The target is a VRR-NUC domain-containing protein from Enterococcus.

Target sequence: MILEKDVESYFKKQIEKKGAWCPKWESPGTRGVPDRLVFLPEGRITVVEMKRPKGGVVSKSQKKIAEKLRDLGHSVWHCYSKEEADWLINTFEEMGWLQ

Starting nanobody binder, numbered sequentially along its chain: DVQLQESGGGSVQAGGSLTLSCTASGLVYDFFEAGWYRQAPGKERELIATISDLGDTAYKDSVQGRFIITRDNTGDNTKSTVTLQMNRLKPEDTAVYYCNTGPRETGRETWGQGTRVTVSS

Backbone model:
């Protein structure tokens, strides 16, 4: 069984090999922030929320934070598996956000 | 199995607009991520727009501000539509356009057959 922490660890390792920095986002006093900030070359920032492969649910507080980020021009990506992690990283590469 | 069907391609003069549609059918789509790619003659296929399961979007710089990706997942989780509105088209937008879904449903990406767009000067 693949756990959320396994997906998160995989995503962090893979994207940091591509020149990003992927620290955990902790925000005491604010519920529902995404798990990971992703600092990309050329001053870009995005955020990724890890979900467990089975039964993963986006909570009401996570939706509220995602809406706030979207209103400020930031996307929130969700990642349910190692396969999705690979897809996201390739997406970022193809957009020219990595390297 | 998930199946993707693109439509809406055709010929248009520079400055014009086209709307491409991609209809996904098959298994349940509570969440998926989708994108539009294009392949110009003699070039590699390139990703130009993506949309997240919550409707967040990202665009390649070459189409930012001209193309708008949207999705409709309302009501019927056996069918989902992703749309690419293409405005102020340029001859360099001439390509075969493909829609794609991420690996959430099947463990790997799924591709449509493509729809041709020709922009004449």
């Amino acid at each position: 069984m693949i756990l959320e922490k396994d997906v998160e660890s995989y995503f962090k390792k893979q994207i940091e090999k591509k020149g990003a920095w992927c620290p955990k986002w902790e925000s005491p006093g604010t519920r529902g922030v995404p798990d990971r900030l992703v600092f990309l070359p050329e001053g870009r920032i995005t955020v990724v929320e890890m979900k467990r492969p089975k039964g993963g649910v986006v909570s009401k507080s996570q939706k509220k934070i995602a809406e706030k980020l979207r209103d400020l021009g930031h996307s929130v990506w969700h990642c349910y598996s190692k396969e999705e992690a690979d897809w996201l990283i390739n997406t970022f590469e193809e957009m020219g956000w990595l390297q | 199995d998930v199946q993707l069907q693109e439509s809406g391609g055709g010929s248009v003069q520079a400055g014009g607009s086209l709307t491409l549609s991609c209809t996904a059918s098959g298994l349940v789509y509570d969440f998926f991520e989708a994108g539009w790619y294009r392949q110009a003659p003699g070039k590699e296929r390139e990703l130009i727009a993506t949309i997240s399961d919550l409707g967040d979007t990202a665009y390649k710089d070459s189409v930012q501000g001209r193309f708008i990706i949207t999705r409709d997942n309302t009501g019927d989780n056996t069918k989902s539509t992703v749309t690419l509105q293409m405005n102020r088209l340029k001859p360099e937008d001439t390509a075969v356009y493909y829609c794609n879904t991420g690996p959430r449903e099947t463990g790997r990406e799924t591709w449509g057959q493509g729809t041709r767009v020709t922009v004449s000067s």

All structures and binding outcomes here are computed predictions, not experimental measurements.

## Variant 1: D53L/A58F

The D53L/A58F variant is predicted to perform far worse than the starting design. In the binder's CDR2, Ala58 rests against target Trp77 and Trp97, while Asp53 only grazes target His78 and Tyr80. A rigid phenyl ring may not fit beside the tryptophans, but the variant has no reliable pose, and either swap could be responsible.

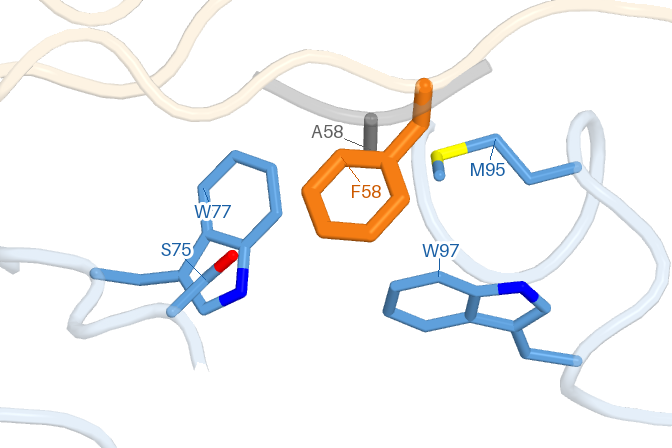
A58F beside target Trp77, Met95 and Trp97, with the old side chain gray, the new one orange and target residues blue. These views use one predicted model apiece and draw its polar contacts as dashes; some don't hold up in repeat predictions, and the text doesn't count them.

## Variant 2: A58S/G107A

With A58S/G107A applied, predicted binding is greatly reduced. Serine brings a hydroxyl to the target's tryptophans, where it may lack a hydrogen-bond partner. Replacing Gly107, at the fringe of target Glu83, could also restrict the binder's CDR3. No dependable complex emerges to check either idea.

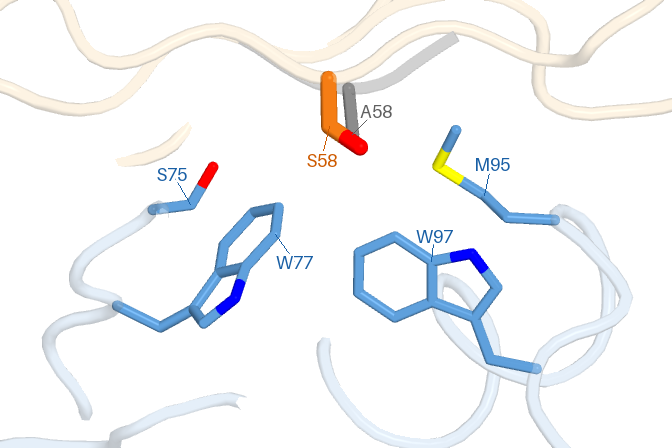
A58S among target Ser75, Trp77, Met95 and Trp97.

## Variant 3: T50R/L54A/R104Q

When you put T50R/L54A/R104Q into the binder, predicted affinity falls sharply. The new pose is uncertain, so reason from the old one. Arginine brings bulk and charge where Thr50 meets target Trp77 and Met95, alanine shortens the side chain lying on target His78, and glutamine cannot keep Arg104's salt bridge to target Glu84.

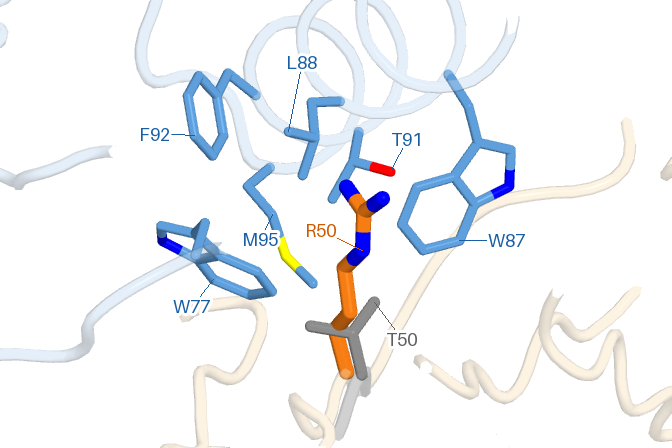
T50R, overlaid on the earlier design's pose, near target Trp77, Trp87, Thr91 and Met95.

## Variant 4: Y59L/G102A

Adding Y59L/G102A is expected to make binding weaker. Binder position 59 skims target Met95 with either side chain, while Ala102 in CDR3 settles against target Glu84 and Trp87. Other contacts appear too, including a hydrogen bond from binder Glu33 to the target's His78 backbone, so the contacts do not explain the decline.

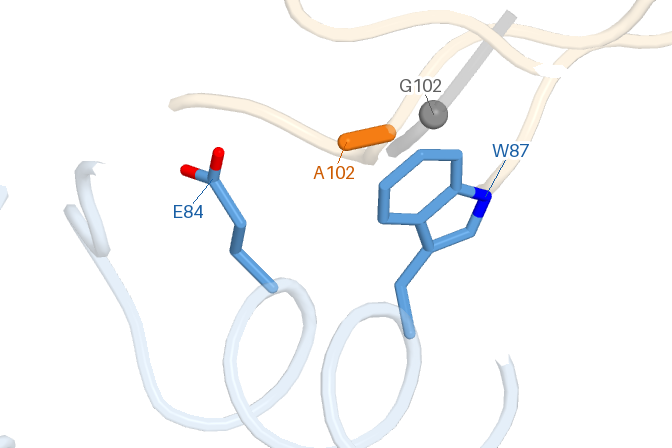
G102A next to target Glu84 and Trp87.

## Variant 5: E33Q/S52A/E109D

For E33Q/S52A/E109D, the modelled interface binds about the same, and the starting design stays. In CDR1, Glu33 puts a negative charge near target Glu84, whereas neutral Gln33 hydrogen-bonds to that residue and the target's His78 backbone. Binder Ala52 still meets target Trp77. However, Asp109 loses the hydrogen bond to target Trp87, and binder Thr57 and Lys60 also lose hydrogen bonds. Gains and losses may cancel.

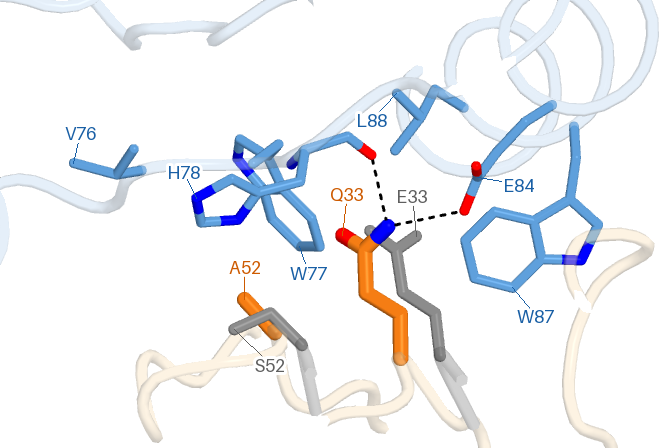
E33Q and S52A with target Trp77, His78, Glu84 and Trp87.

## Variant 6: L54E/A58M

The L54E/A58M variant is predicted to perform better than the start and becomes the best design so far. Binder Glu54 stays against target His78 and adds a salt bridge to target Arg70. Met58 keeps alanine's partners, target Trp77 and Trp97, and extends to Thr91, Phe92 and Met95. A flexible nonpolar chain plausibly suits this largely hydrophobic patch, though neither swap can claim the gain alone.

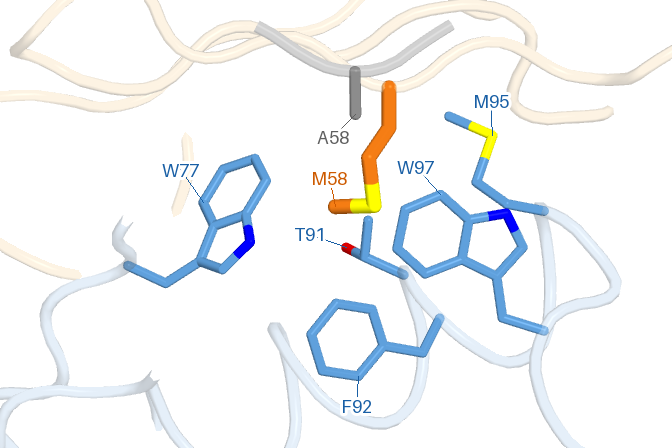
A58M among target Trp77, Thr91, Phe92, Met95 and Trp97.

## Variant 7: F31D/E109R

With F31D/E109R applied to this new best design, computed binding is much reduced. Binder Phe31 leans on target Tyr80, but Asp31 finds no lasting partner. Arg109 only brushes target Trp87, where glutamate sat closely. Binder Leu47 and Thr50 also leave target Thr91, and the lost packing may outweigh a new salt bridge from binder Asp61 to target Arg44.

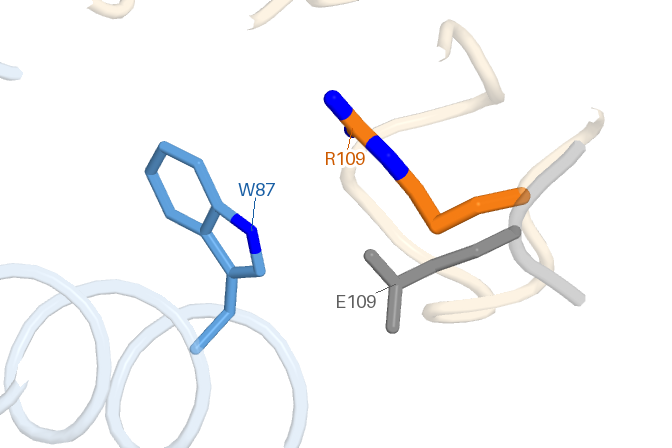
E109R near target Trp87, with the earlier binder overlaid on the new pose.

## Variant 8: D56N/R104I/G107T/E109D

When you introduce D56N/R104I/G107T/E109D, predicted affinity drops steeply, and no trustworthy pose remains. In the best design so far, binder Asp56 pairs with target Arg70, and binder Arg104 with target Glu84. Neutralizing these salt bridges is a plausible cause, although the swaps at binder positions 107 and 109, near target Glu83 and Trp87, may contribute.

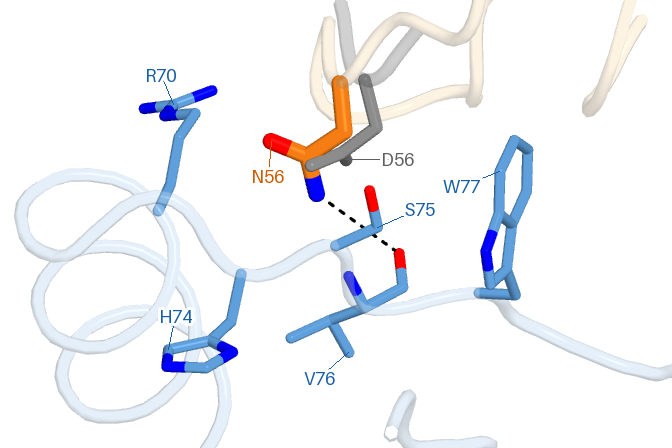
D56N beside target Arg70, Ser75, Val76 and Trp77.

## Variant 9: E33A/D56N/R104K/E109G

Adding E33A/D56N/R104K/E109G is expected to make binding far weaker. Binder Ala33 still touches target Trp87, but Gly109 does not. Asn56 offers target Arg70 a hydrogen bond in place of a salt bridge. Lys104 keeps its charge yet loses arginine's hold on target His78, Tyr80 and Glu84, showing that a conservative swap need not conserve contacts.

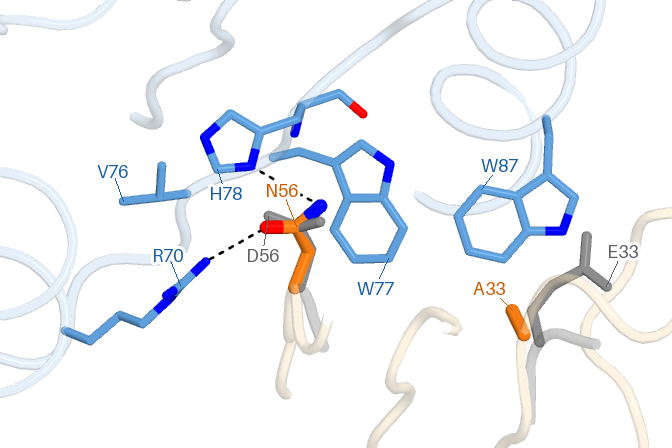
D56N and E33A near target Arg70, Trp77 and Trp87, with the earlier binder overlaid on the new pose.

## Variant 10: F31M/D56M/G102V/P103I

For F31M/D56M/G102V/P103I, the modelled interface binds far worse. Binder Met56 lies against target Arg70 but lacks aspartate's salt bridge and its hydrogen bond to the target's Val76 backbone. Val102 takes over Pro103's place on target Glu83, Glu84 and Trp87, while binder Ile103 and Met31 disengage. The shifted packing probably cannot repay the lost polar bonds.

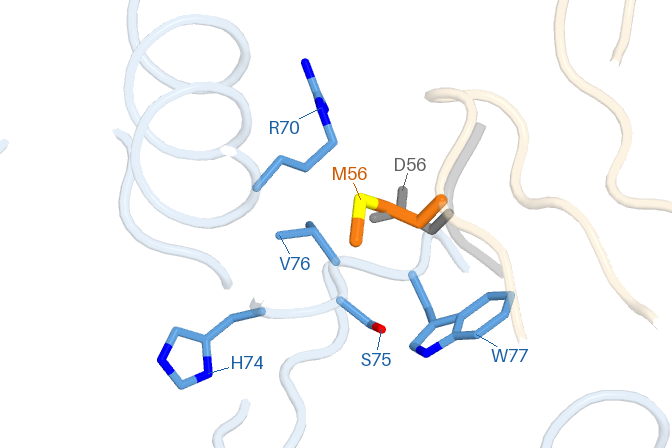
D56M with target Arg70, Ser75, Val76 and Trp77.

## Variant 11: T50I/S52L/D53Y/G102S

The T50I/S52L/D53Y/G102S variant is predicted to perform far worse than the best design so far. Binder Ile50 trades target Thr91 for Trp77 and Trp87, Leu52 stays on target Trp77, Tyr53 remains peripheral, and Ser102 meets target Glu84 and Trp87. Binder Phe31, Leu47 and Asp56 lose some packing. A bulkier CDR2 may disturb the fit, but these mixed changes do not clearly explain so large a loss.

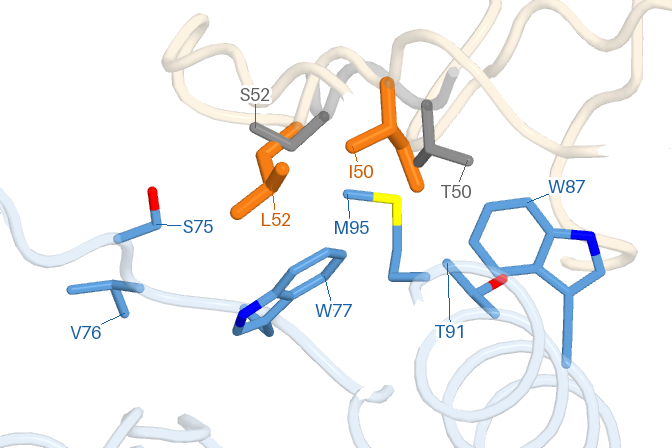
T50I and S52L near target Trp77, Trp87, Thr91 and Met95.

## Variant 12: E54S/P103R/R104H

With E54S/P103R/R104H applied, predicted binding is severely reduced, and the binder cannot be placed with confidence. Ser54 gives up the charge facing target Arg70, and His104 is a shorter, mostly neutral partner for target Glu84. Arg103 replaces a compact proline lying on the target's helix, which might also reshape CDR3.

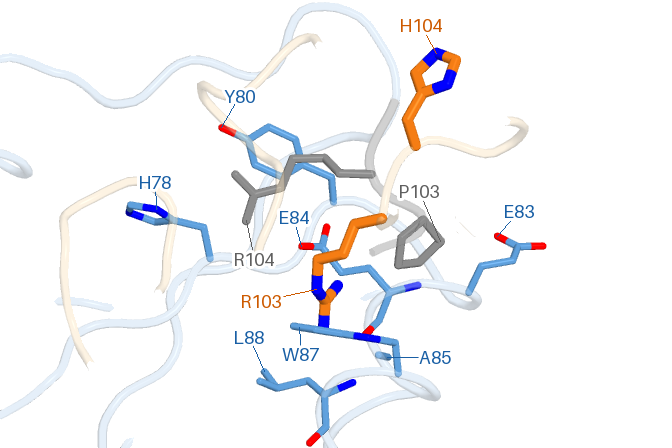
P103R and R104H, overlaid on the earlier design's pose, near target Tyr80, Glu83, Glu84 and Trp87.

## Variant 13: F32K/E33F/G102W/G107S

When you put F32K/E33F/G102W/G107S into the binder, predicted affinity rises, making this the best design so far. Where binder Phe32 had no stable partner, Lys32 forms a salt bridge with target Glu84 and a hydrogen bond to the target's His78 backbone. Phe33 removes the like charge near that glutamate and lies against target Trp77 and Trp87.

In CDR3, Trp102 covers target Glu83, Glu84 and Trp87, while Ser107 makes no lasting contact. Better charge matching and aromatic packing probably both help, but their shares cannot be separated.

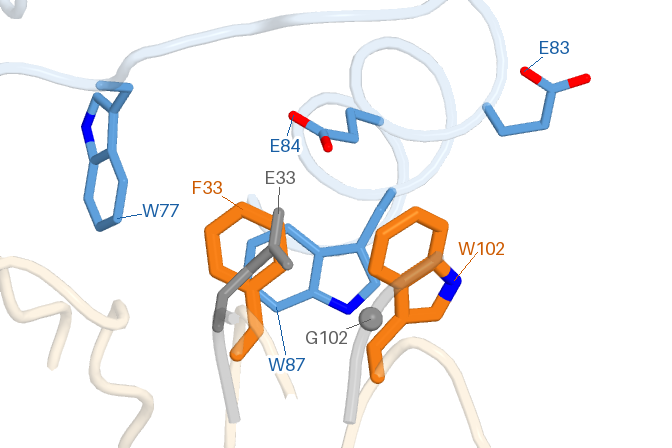
E33F and G102W with target Trp77, Glu83, Glu84 and Trp87.

## Variant 14: F31I/M58A/E105R/S107G

Adding F31I/M58A/E105R/S107G is expected to leave binding about the same, and the swaps are not kept. Binder positions 31, 105 and 107 have no stable contacts before or after. Ala58 retains target Trp77 and Trp97 but loses Thr91, Phe92 and Met95, while binder Phe33 gains target Leu88. Methionine's extra reach may be dispensable here, or the other changes may compensate.

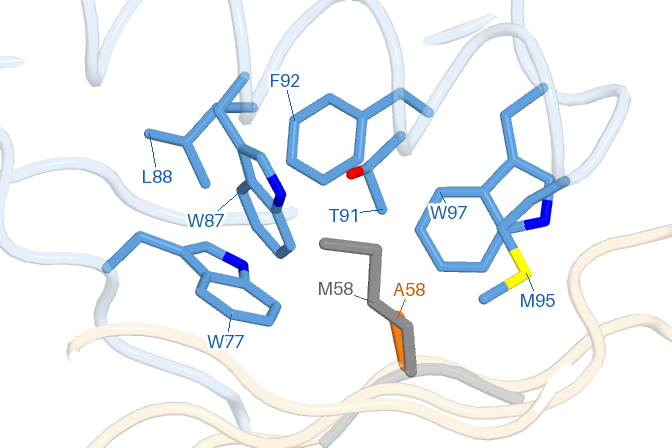
M58A among target Trp77, Thr91, Phe92, Met95 and Trp97.

## Variant 15: F33L/E54L/M58I

For F33L/E54L/M58I, the computed interface binds much worse. Binder Leu33 loses target Trp77, and Ile58 loses target Thr91. Leu54 still rests on target His78 but cannot reproduce glutamate's hydrogen bond to it or the salt bridge to target Arg70. Binder Lys32 and Asp56 also shed contacts, suggesting a looser fit across CDR1 and CDR2.

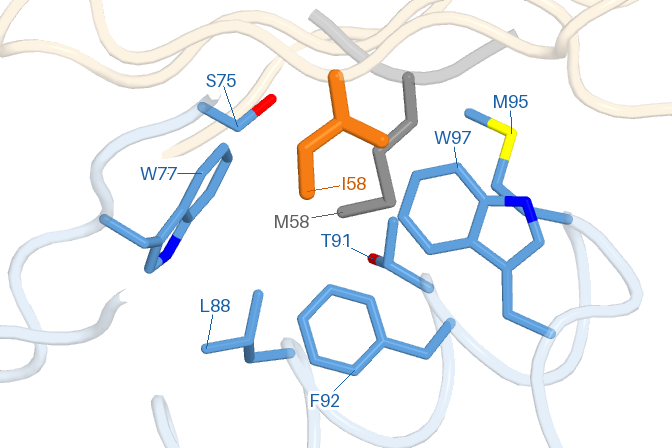
M58I beside target Ser75, Trp77, Thr91, Phe92, Met95 and Trp97.

## Variant 16: F33L/E54L/M58I/W102F

The F33L/E54L/M58I/W102F variant is predicted to perform far worse than the best design so far. Binder Leu33 reaches both target Trp77 and Trp87 this time, but Leu54 again lacks the salt bridge and Ile58 misses target Thr91. The smaller Phe102 keeps only target Trp87, and binder Lys32 loses its salt bridge to target Glu84. Since the other swaps already fare badly together, the effect of W102F is unclear.

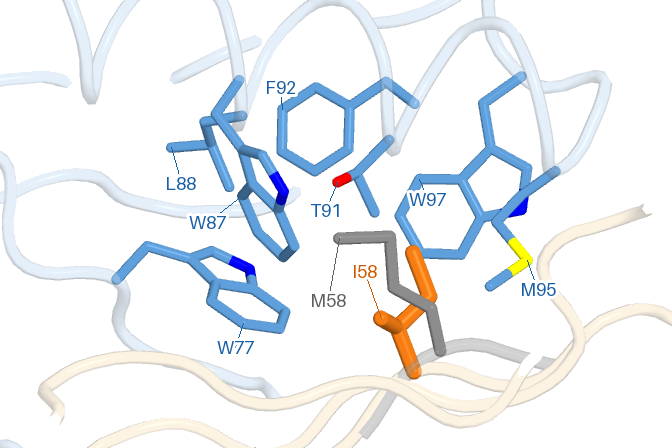
M58I with target Trp77, Trp87, Thr91, Phe92, Met95 and Trp97.

## Variant 17: K32H/E54H/D56N

With K32H/E54H/D56N applied, modelled binding is greatly reduced. Much of the contact survives: binder His32 hydrogen-bonds to target Glu84, His54 rests on target His78, and Asn56 hydrogen-bonds to target Arg70 and the Val76 backbone. Yet each swapped position loses its salt bridge, which suggests that neutral polar groups are poor substitutes for this set of charges.

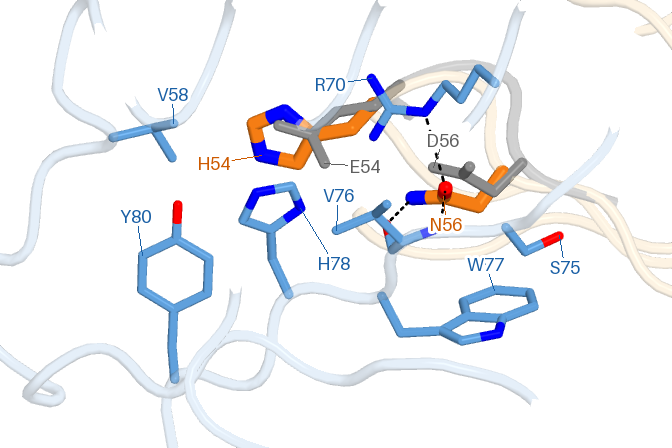
D56N and E54H near target Arg70, Val76, Trp77 and His78.

## Variant 18: Y29F/F31I/E109N

When you introduce Y29F/F31I/E109N, predicted affinity rises, and the swaps are kept. Binder positions 29 and 31 have no lasting target contact before or after, and Asn109 gains only a glancing one with target Trp87. Elsewhere, binder Tyr37, Met58 and Ser107 gain packing against target Glu94, Trp87 and Glu83, respectively. The benefit may be indirect, as the swapped residues' own contacts do not explain it.

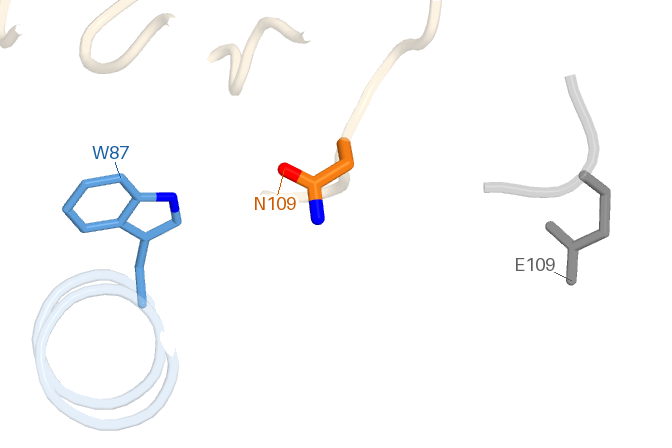
E109N near target Trp87, with the earlier binder overlaid on the new pose.

## The final design

Variant 18 is the overall best and is predicted to bind far better than the start. It carries Y29F/F31I/F32K/E33F/L54E/A58M/G102W/G107S/E109N, and its interface is modelled with confidence.

Final sequence: DVQLQESGGGSVQAGGSLTLSCTASGLVFDIKFAGWYRQAPGKERELIATISDEGDTMYKDSVQGRFIITRDNTGDNTKSTVTLQMNRLKPEDTAVYYCNTWPRETSRNTWGQGTRVTVSS

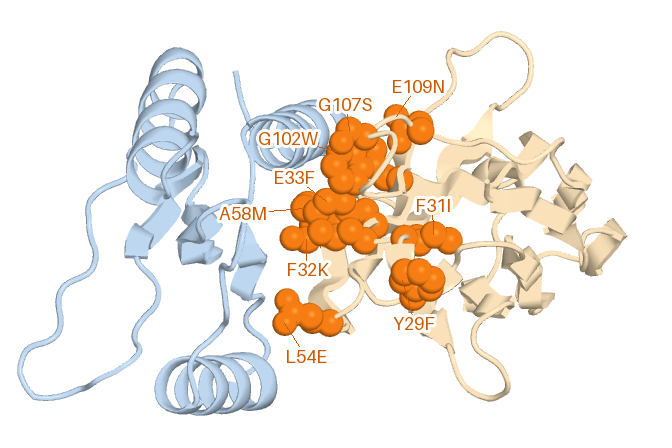
The final complex, with the target pale blue, the binder pale orange and side chains that differ from the start as orange spheres.

## What this target wants

The predictions favor opposite charges facing the target's Arg70 and Glu84. Acidic binder residues at 54 and 56 pair with the arginine, and lysine at 32 pairs with the glutamate, as binder Arg104 does in earlier designs. The side chains at 32, 54 and 56 also hydrogen-bond to the target strand at Val76 or His78.

Around the target's Trp77 and Trp87, they favor aromatic packing from binder Phe33 and Trp102. Binder Met58 reaches across the target patch of Phe92, Met95 and Trp97, although alanine appears tolerable there. The binder's framework completes the interface, with Tyr37, Leu47 and Lys60 around target Glu94 and Met95, and Asp61 paired with target Arg44.

Above all, the predictions argue against giving up the salt bridges: every variant that replaces binder Asp56 fares far worse. Variants with bulkier residues at binder position 50, or with phenylalanine, serine or isoleucine at 58, are also disfavored. Because every swap comes alongside others, these preferences remain inferences from combinations.